Designing a nanobody against BsaR

The target is BsaR, a protein of a bacterial type III secretion system. The site is a mostly helical surface with adjoining loops.

Target sequence: MDLATLVTEGMKLIGRGDLVPEGSSLDNHSTISLSLGEQQVIHIAVVDEYPVIWTPLQTDLPALRPEVKGGLLDILTEEPAPLFYPGSPALRQTDNGAELVGCFSHNAVSGAEPFVQALDQFVRLSQQCHTLILRG

Starting nanobody: EVQLVESGGGVVQPGGSLRLSCAASGSISKNYRMAWYRQAPGKQRELVALIFPALGPNSADSVKGRFTISRVNAKDTVYLQMNSLRPEDTALYYCYMSQAGRREYARYWGQGTLVTVSS

Modelled complex:
């Protein structure tokens, strides 16, 4: 099942087919963006043949205090995430700021149910990261 | 290992209400989802309602507006509130959980609780 179909079927499964952008495509150059609340956007695309999900954290990792960096590590290491390779989403610093990024595992893309379960975990982890960054 | 125990099934008149519950116990991760399925005699098992921790609940079209799944965050228990029951809702109702633990993705089923809607 291709990634665009997984997103479409996944959103229908949870009664949110309205979140899928019209005109989503199957090619390697398309990004699917899901608006999950007022300022949280989740991006999903095939990158170099891998199914990837990411969200901007609206900060720069080098600018964070050590306590906040430690808290981010705690968030990502406390909860197992086997629906992502290599077992957890990761933080990365890009030219446009910090991002939470995940690579969906084979099991995560095996059907709409495991796919939405992976998405749900990613949303929860990103919300925890946002909350910690704003507090700190 | 997770165990799922359903309760709340019974006999009810058309138009009546029932509340099913499913208690999960064992090694439960934070990354799980729960659902209710049903199977009527001679029919295939079908999804009734599901709930994810962040993405929330949804009920199948056949029961939308009548059945609502809910969860108590402090307990590993989900409920299915069934209102305006019809004879076609007669079925064995199964609790379902899938979870992503440290090393594996696992699926669990309860034994089922019978709901009979008859006049």
């Amino acid at each position: 099942m291709d990634l665009a179909t997984l997103v479409t079927e996944g959103m229908k499964l949870i009664g949110r087919g309205d979140l899928v952008p019209e005109g989503s495509s199957l090619d390697n150059h398309s990004t699917i963006s899901l608006s999950l609340g007022e300022q949280q956007v989740i991006h999903i695309a095939v990158v170099d043949e891998y199914p990837v999900i990411w969200t901007p954290l609206q900060t720069d990792l080098p600018a964070l205090r050590p306590e906040v960096k430690g808290g981010l590590l705690d968030i990502l290491t406390e909860e197992p995430a086997p629906l992502f390779y290599p077992g957890s989403p990761a933080l990365r610093q890009t030219d446009n700021g910090a991002e939470l990024v995940g690579c969906f595992s084979h099991n995560a893309v095996s059907g709409a149910e495991p796919f939405v379960q992976a998405l749900d975990q990613f949303v929860r982890l990103s919300q925890q990261c946002h909350t910690l960054i704003l507090r700190g | 290992e997770v165990q799922l125990v359903e309760s709340g099934g019974g006999v009810v008149q058309p138009g009546g209400s029932l509340r099913l519950s499913c208690a999960a116990s064992g090694s439960i991760s934070k990354n799980y989802r729960m659902a209710w399925y049903r199977q009527a005699p001679g029919k295939q098992r079908e999804l009734v309602a599901l709930i994810f921790p962040a993405l929330g609940p949804n009920s199948a079209d056949s029961v939308k507006g009548r059945f609502t799944i809910s969860r108590v965050n402090a307990k590993d228990t989900v409920y299915l509130q069934m209102n305006s029951l019809r004879p076609e809702d007669t079925a064995l109702y199964y609790c379902y959980m899938s979870q992503a633990g440290r090393r594996e993705y696992a699926r669990y089923w309860g034994q089922g609780t019978l709901v009979t809607v008859s006049s």

Numbering is sequential along each chain. All structures and outcomes here are computed, so each verdict rests on a prediction rather than an experiment. Each round changes the nanobody and compares it with the current lead, initially the starting design.

Round 1. Q: Is there any binding benefit from Asn58Trp in CDR2? A: None; it is a predicted liability and is dropped. Asn58 hydrogen-bonds to the backbone of target Leu13 and rests against Ile14. The tryptophan variant cannot be placed reliably, perhaps because its large ring suits this spot less well than a small amide.

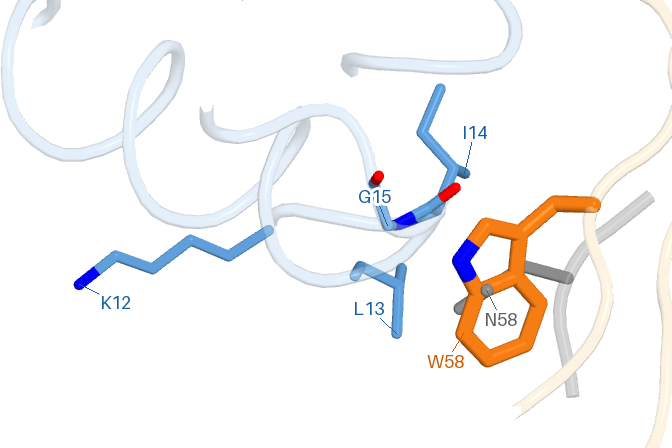
Asn58Trp near target Leu13 and Ile14, with the old side chain gray, the new one orange and target residues blue. Here and below, any dashes link polar atoms that lie close in one sampled model; the text follows the consensus of the predictions, so the two can differ.

Round 2. Q: Weaker or stronger: the binder with Lys30Trp in CDR1? A: Stronger, by prediction, and it becomes the current lead. Position 30 trades a backbone hydrogen bond to target Arg124 for packing against Glu79 and Pro80; proline is a good partner for an aromatic ring. Binder Arg102 leaves Pro80, while binder Tyr105 and Arg107 gain contacts with target Glu113.

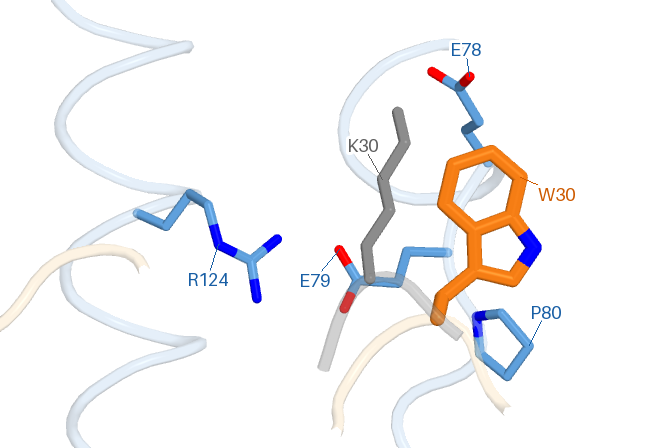
Lys30Trp with target Glu78, Glu79, Pro80 and Arg124.

Round 3. Q: Does pairing Asn31Asp in CDR1 with Gly101Asn in CDR3 improve binding, or is it a liability? A: It improves predicted binding, and both changes carry forward. Asp31 gives up a hydrogen bond to target Gln121 but forms a salt bridge with Arg124, despite the like charge of nearby Asp120. Position 101 only grazes the target before and after. The bridge is a plausible cause, though neither change is tested alone.

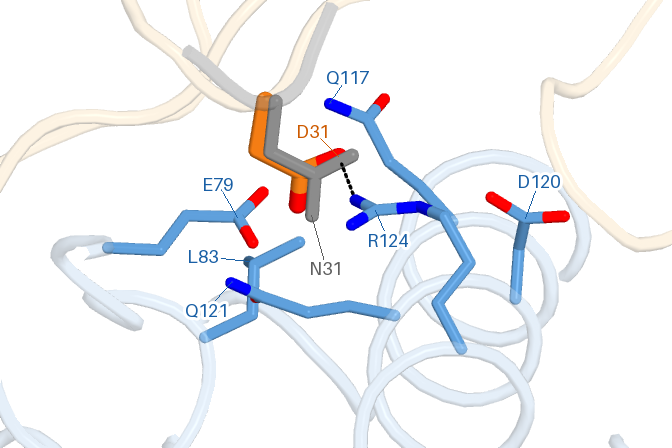
Asn31Asp with target Gln117, Asp120, Gln121 and Arg124.

Round 4. Q: Which direction does binding move with Ser98Tyr and Glu104Tyr in CDR3? A: Sharply downward in the model, so both are dropped. Tyr98 leans on target Gln117 but lacks serine's hydrogen bond to Glu113, and binder Tyr105 loses its own bond to Glu113. Position 104 goes from brushing target Asn107 to no lasting contact. Crowding at 98 may disturb the loop, but the two effects cannot be separated.

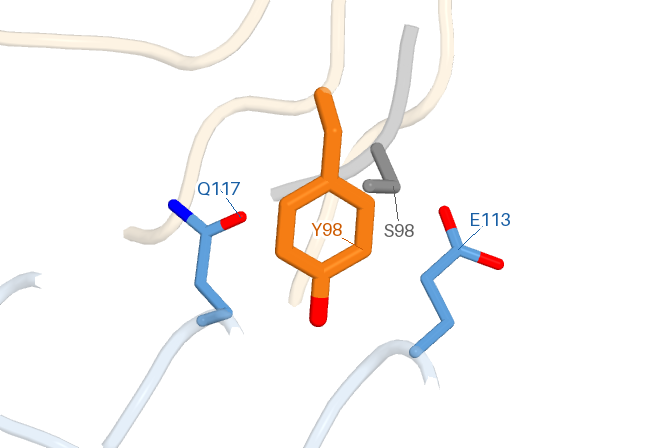
Ser98Tyr with target Glu113 and Gln117.

Round 5. Q: How does binding shift, if at all, with Tyr32Trp in CDR1? A: It is predicted to fall steeply, and the current lead stands. Tyr32 only skims target Gln117, and tryptophan makes no consistent contact. So small a difference does not explain the drop; tyrosine may help shape the loop.

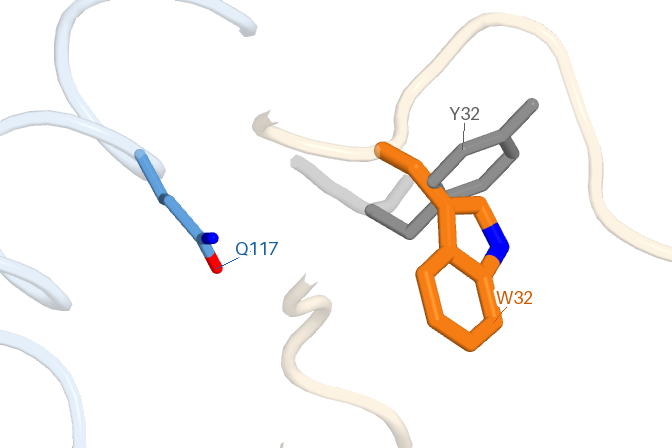
Tyr32Trp with target Gln117.

Round 6. Q: Is there any binding benefit from Pro53Ile with Leu55Tyr in CDR2? A: None; the pair is a large predicted liability and is discarded. Where proline makes little contact, Ile53 adds a backbone hydrogen bond to target Asp120 and packs against Arg124. Tyr55 keeps target Ile14 and reaches Leu36 and Val123, but loses Leu119. Its hydroxyl may suit this greasy pocket poorly, though either change could be responsible.

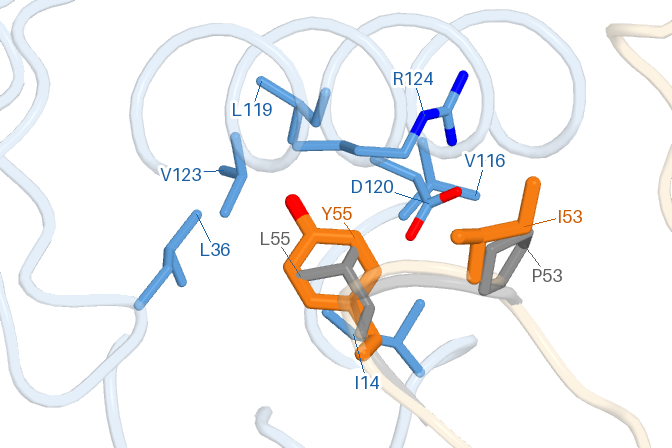
Pro53Ile and Leu55Tyr with target Ile14, Leu36, Leu119, Asp120, Val123 and Arg124.

Round 7. Q: Weaker or stronger: the binder with Leu55Phe in CDR2 and Arg103Lys in CDR3? A: Neither, as computed, so the current lead stays. Phe55 retains leucine's contacts with target Ile14, Leu119 and Asp120, adding Val116 and Val123. Either residue at 103 just brushes target Asn107. The pocket seems to accept a larger nonpolar side chain without rewarding it.

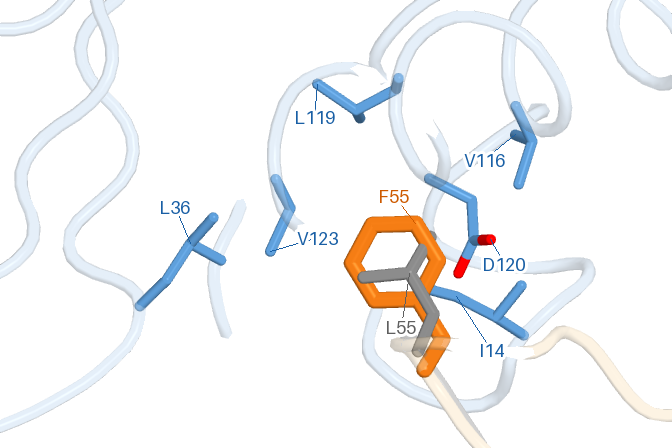
Leu55Phe with target Ile14, Val116, Leu119, Asp120 and Val123.

Round 8. Q: Does Ser98Asn in CDR3 improve binding, or is it a liability? A: It is a modelled liability and is not kept. Serine's hydrogen bond to target Glu113 gives way to faint contact with Glu113 and Gln117, and binder Tyr105 also lets go of Glu113. Together with round 4, this suggests the position needs a small hydroxyl side chain.

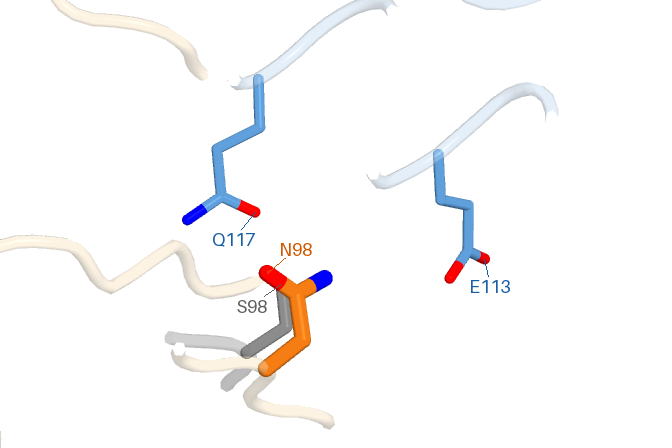
Ser98Asn with target Glu113 and Gln117.

Round 9. Q: Which direction does binding move with Tyr105Glu in CDR3? A: Far downward, by prediction, leaving the current lead in place. Tyr105 lies against target Leu83, Glu113, Pro114 and Gln117, hydrogen-bonding to Glu113 and Gln117. With glutamate, no dependable binding arrangement emerges. Losing the ring and bringing a negative charge toward Glu113 probably both hurt.

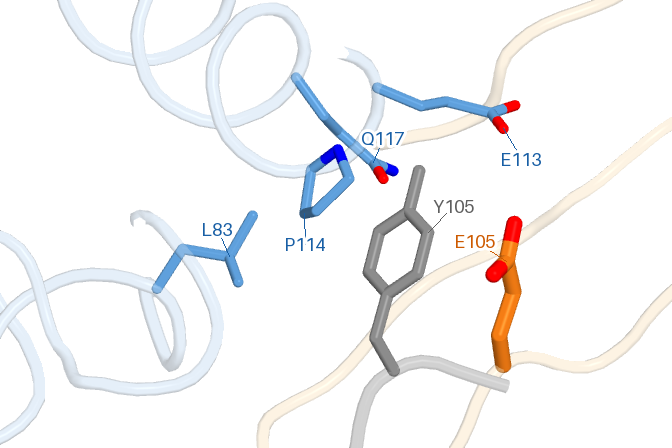
Tyr105Glu with target Leu83, Glu113, Pro114 and Gln117.

Round 10. Q: How does binding shift, if at all, with Pro53Ser in CDR2? A: Predicted binding holds about level, and proline stays. Serine turns marginal contact with target Asp120 and Arg124 into hydrogen bonds with both. These may do little more than replace bonds to water, or be offset by the loss of proline's rigidity.

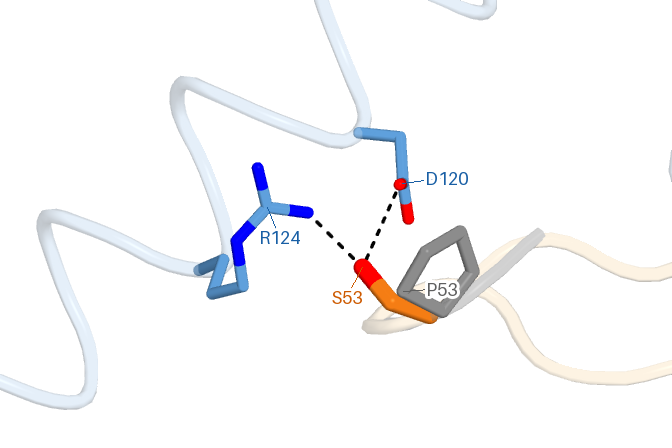
Pro53Ser with target Asp120 and Arg124.

Round 11. Q: Is there any binding benefit from Leu55Asn in CDR2? A: None; the predicted loss is large, and leucine remains. Leu55 nestles against target Ile14, Leu119 and Asp120, whereas the asparagine variant has no trustworthy placement. The two side chains are similar in size, which points to polarity as the problem.

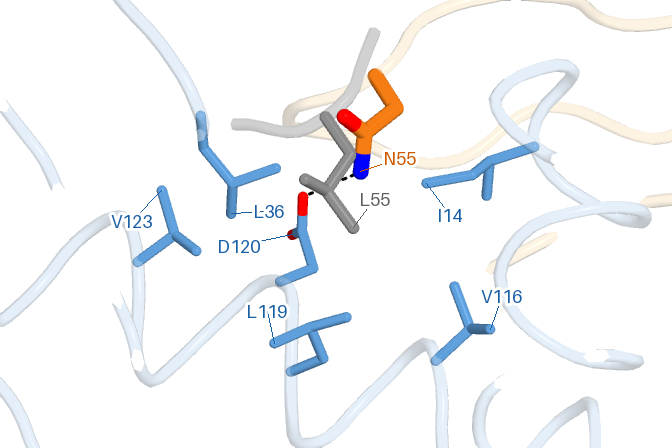
Leu55Asn with target Ile14, Val116, Leu119 and Asp120.

Round 12. Q: Weaker or stronger: the binder with Arg107Lys in CDR3? A: Weaker in the model, so it is set aside. Arg107 forms a salt bridge with target Glu113, which lysine hardly reaches. The charge is unchanged, so arginine's longer reach and broader tip probably matter here.

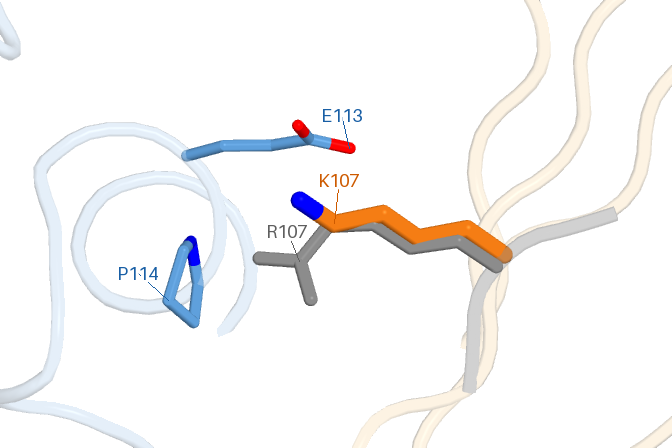
Arg107Lys with target Glu113 and Pro114.

Round 13. Q: Does Asn58Asp in CDR2 improve binding, or is it a liability? A: It is a severe predicted liability and is dropped. Aspartate packs against target Ile14 and Gly15 but loses the hydrogen bond to the Leu13 backbone. A likely reason is that asparagine's amide can donate a hydrogen to a backbone carbonyl, while a carboxylate cannot.

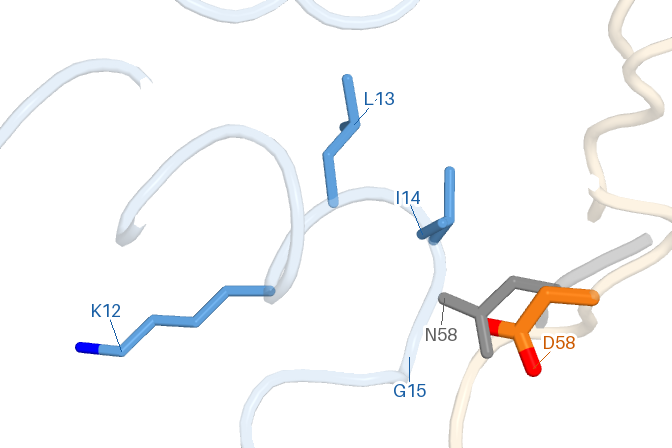
Asn58Asp with target Leu13, Ile14 and Gly15.

Round 14. Q: Which direction does binding move with Asn58Arg in CDR2 and Ala100Lys in CDR3? A: Steeply downward, as computed, and neither is kept. Long, charged side chains replace Asn58, bonded to target Leu13, and Ala100, tucked against target Leu83. The resulting complex is too uncertain to read contacts from, and either change could be the cause.

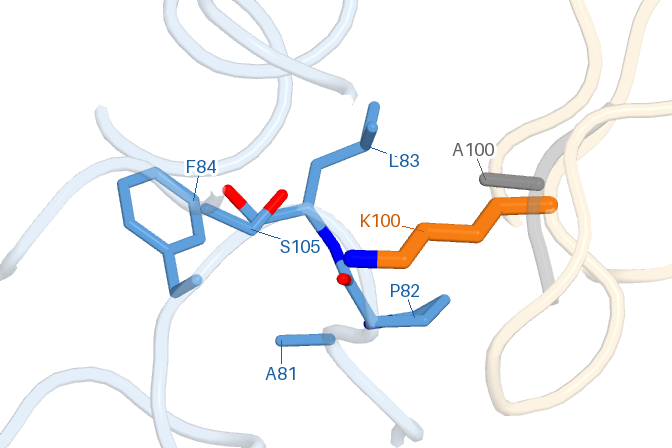
Ala100Lys near target Pro82 and Leu83, with the variant laid onto the earlier design's pose.

Round 15. Q: How does binding shift, if at all, with Arg33Met in CDR1? A: It is predicted to rise greatly, and this becomes the current lead. Met33 still packs against target Glu113 but gives up arginine's salt bridge and its contact with Gln117. Binder Arg107 loses its bridge too, while binder Pro53 settles against target Asp120 and binder Ser98 gains a backbone hydrogen bond to Gln117. The contacts do not fully explain the gain; a neutral side chain may be easier to bury here.

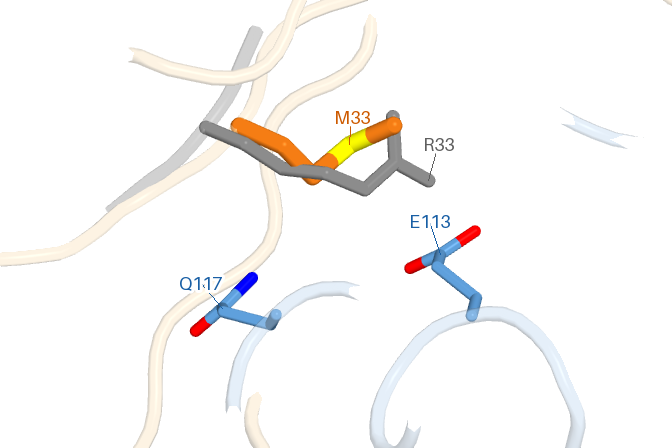
Arg33Met with target Glu113 and Gln117.

Round 16. Q: Is there any binding benefit from Asn58Trp, now alongside Met33? A: None; it is again a predicted liability and is dropped. This time tryptophan can be placed against target Ile14, but it lacks asparagine's hydrogen bond to the Leu13 backbone. Packing alone apparently cannot replace that bond.

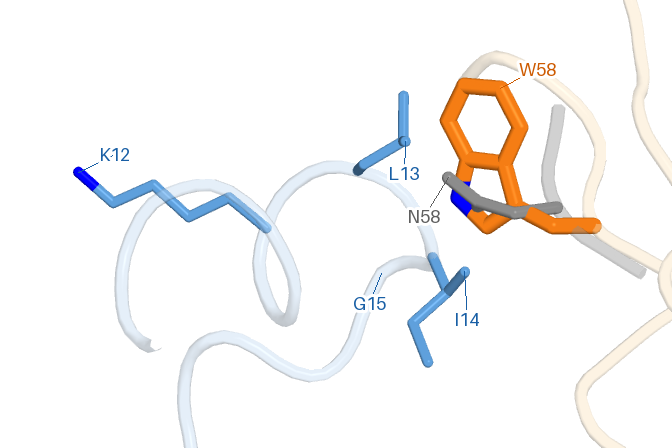
Asn58Trp with target Lys12, Leu13, Ile14 and Gly15.

The best design comes from round 15 and carries Lys30Trp, Asn31Asp, Arg33Met and Gly101Asn. It is predicted to bind far better than the start, with a confidently modelled interface.

Final nanobody: EVQLVESGGGVVQPGGSLRLSCAASGSISWDYMMAWYRQAPGKQRELVALIFPALGPNSADSVKGRFTISRVNAKDTVYLQMNSLRPEDTALYYCYMSQANRREYARYWGQGTLVTVSS

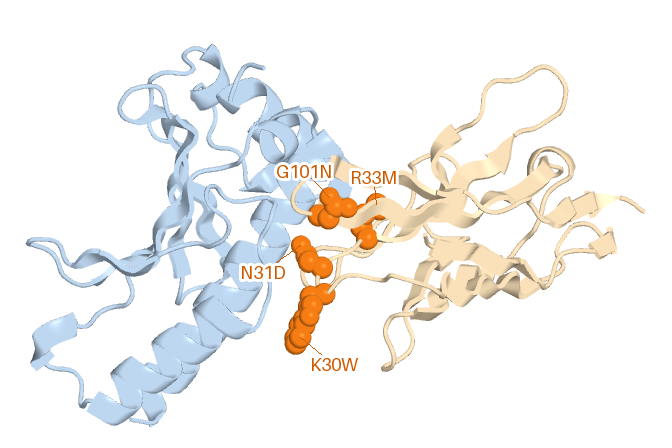
The final complex, with the target pale blue, the binder pale orange and side chains that differ from the start as orange spheres.

What does BsaR want from a binder? In CDR1, the predictions favor tryptophan at 30 against the target's Glu78 to Pro80 stretch, and methionine over arginine at 33 beside target Glu113. Aspartate at 31 pairs with target Arg124, though it is only tested together with Asn101. In CDR2, they favor a nonpolar residue at 55, alongside Phe52, covering target Ile14, with asparagine at 58 bonding to the target's Leu13 backbone. In CDR3, they favor small Ser98 and aromatic Tyr105, both hydrogen-bonded to target Glu113 and Gln117.

The predictions argue against a polar residue at binder position 55, bulk or charge at 58, enlarging 32 or 98, an acid at 105, and lysine at 107 where arginine bridges to the target. Extra contacts alone do not guarantee better predicted binding.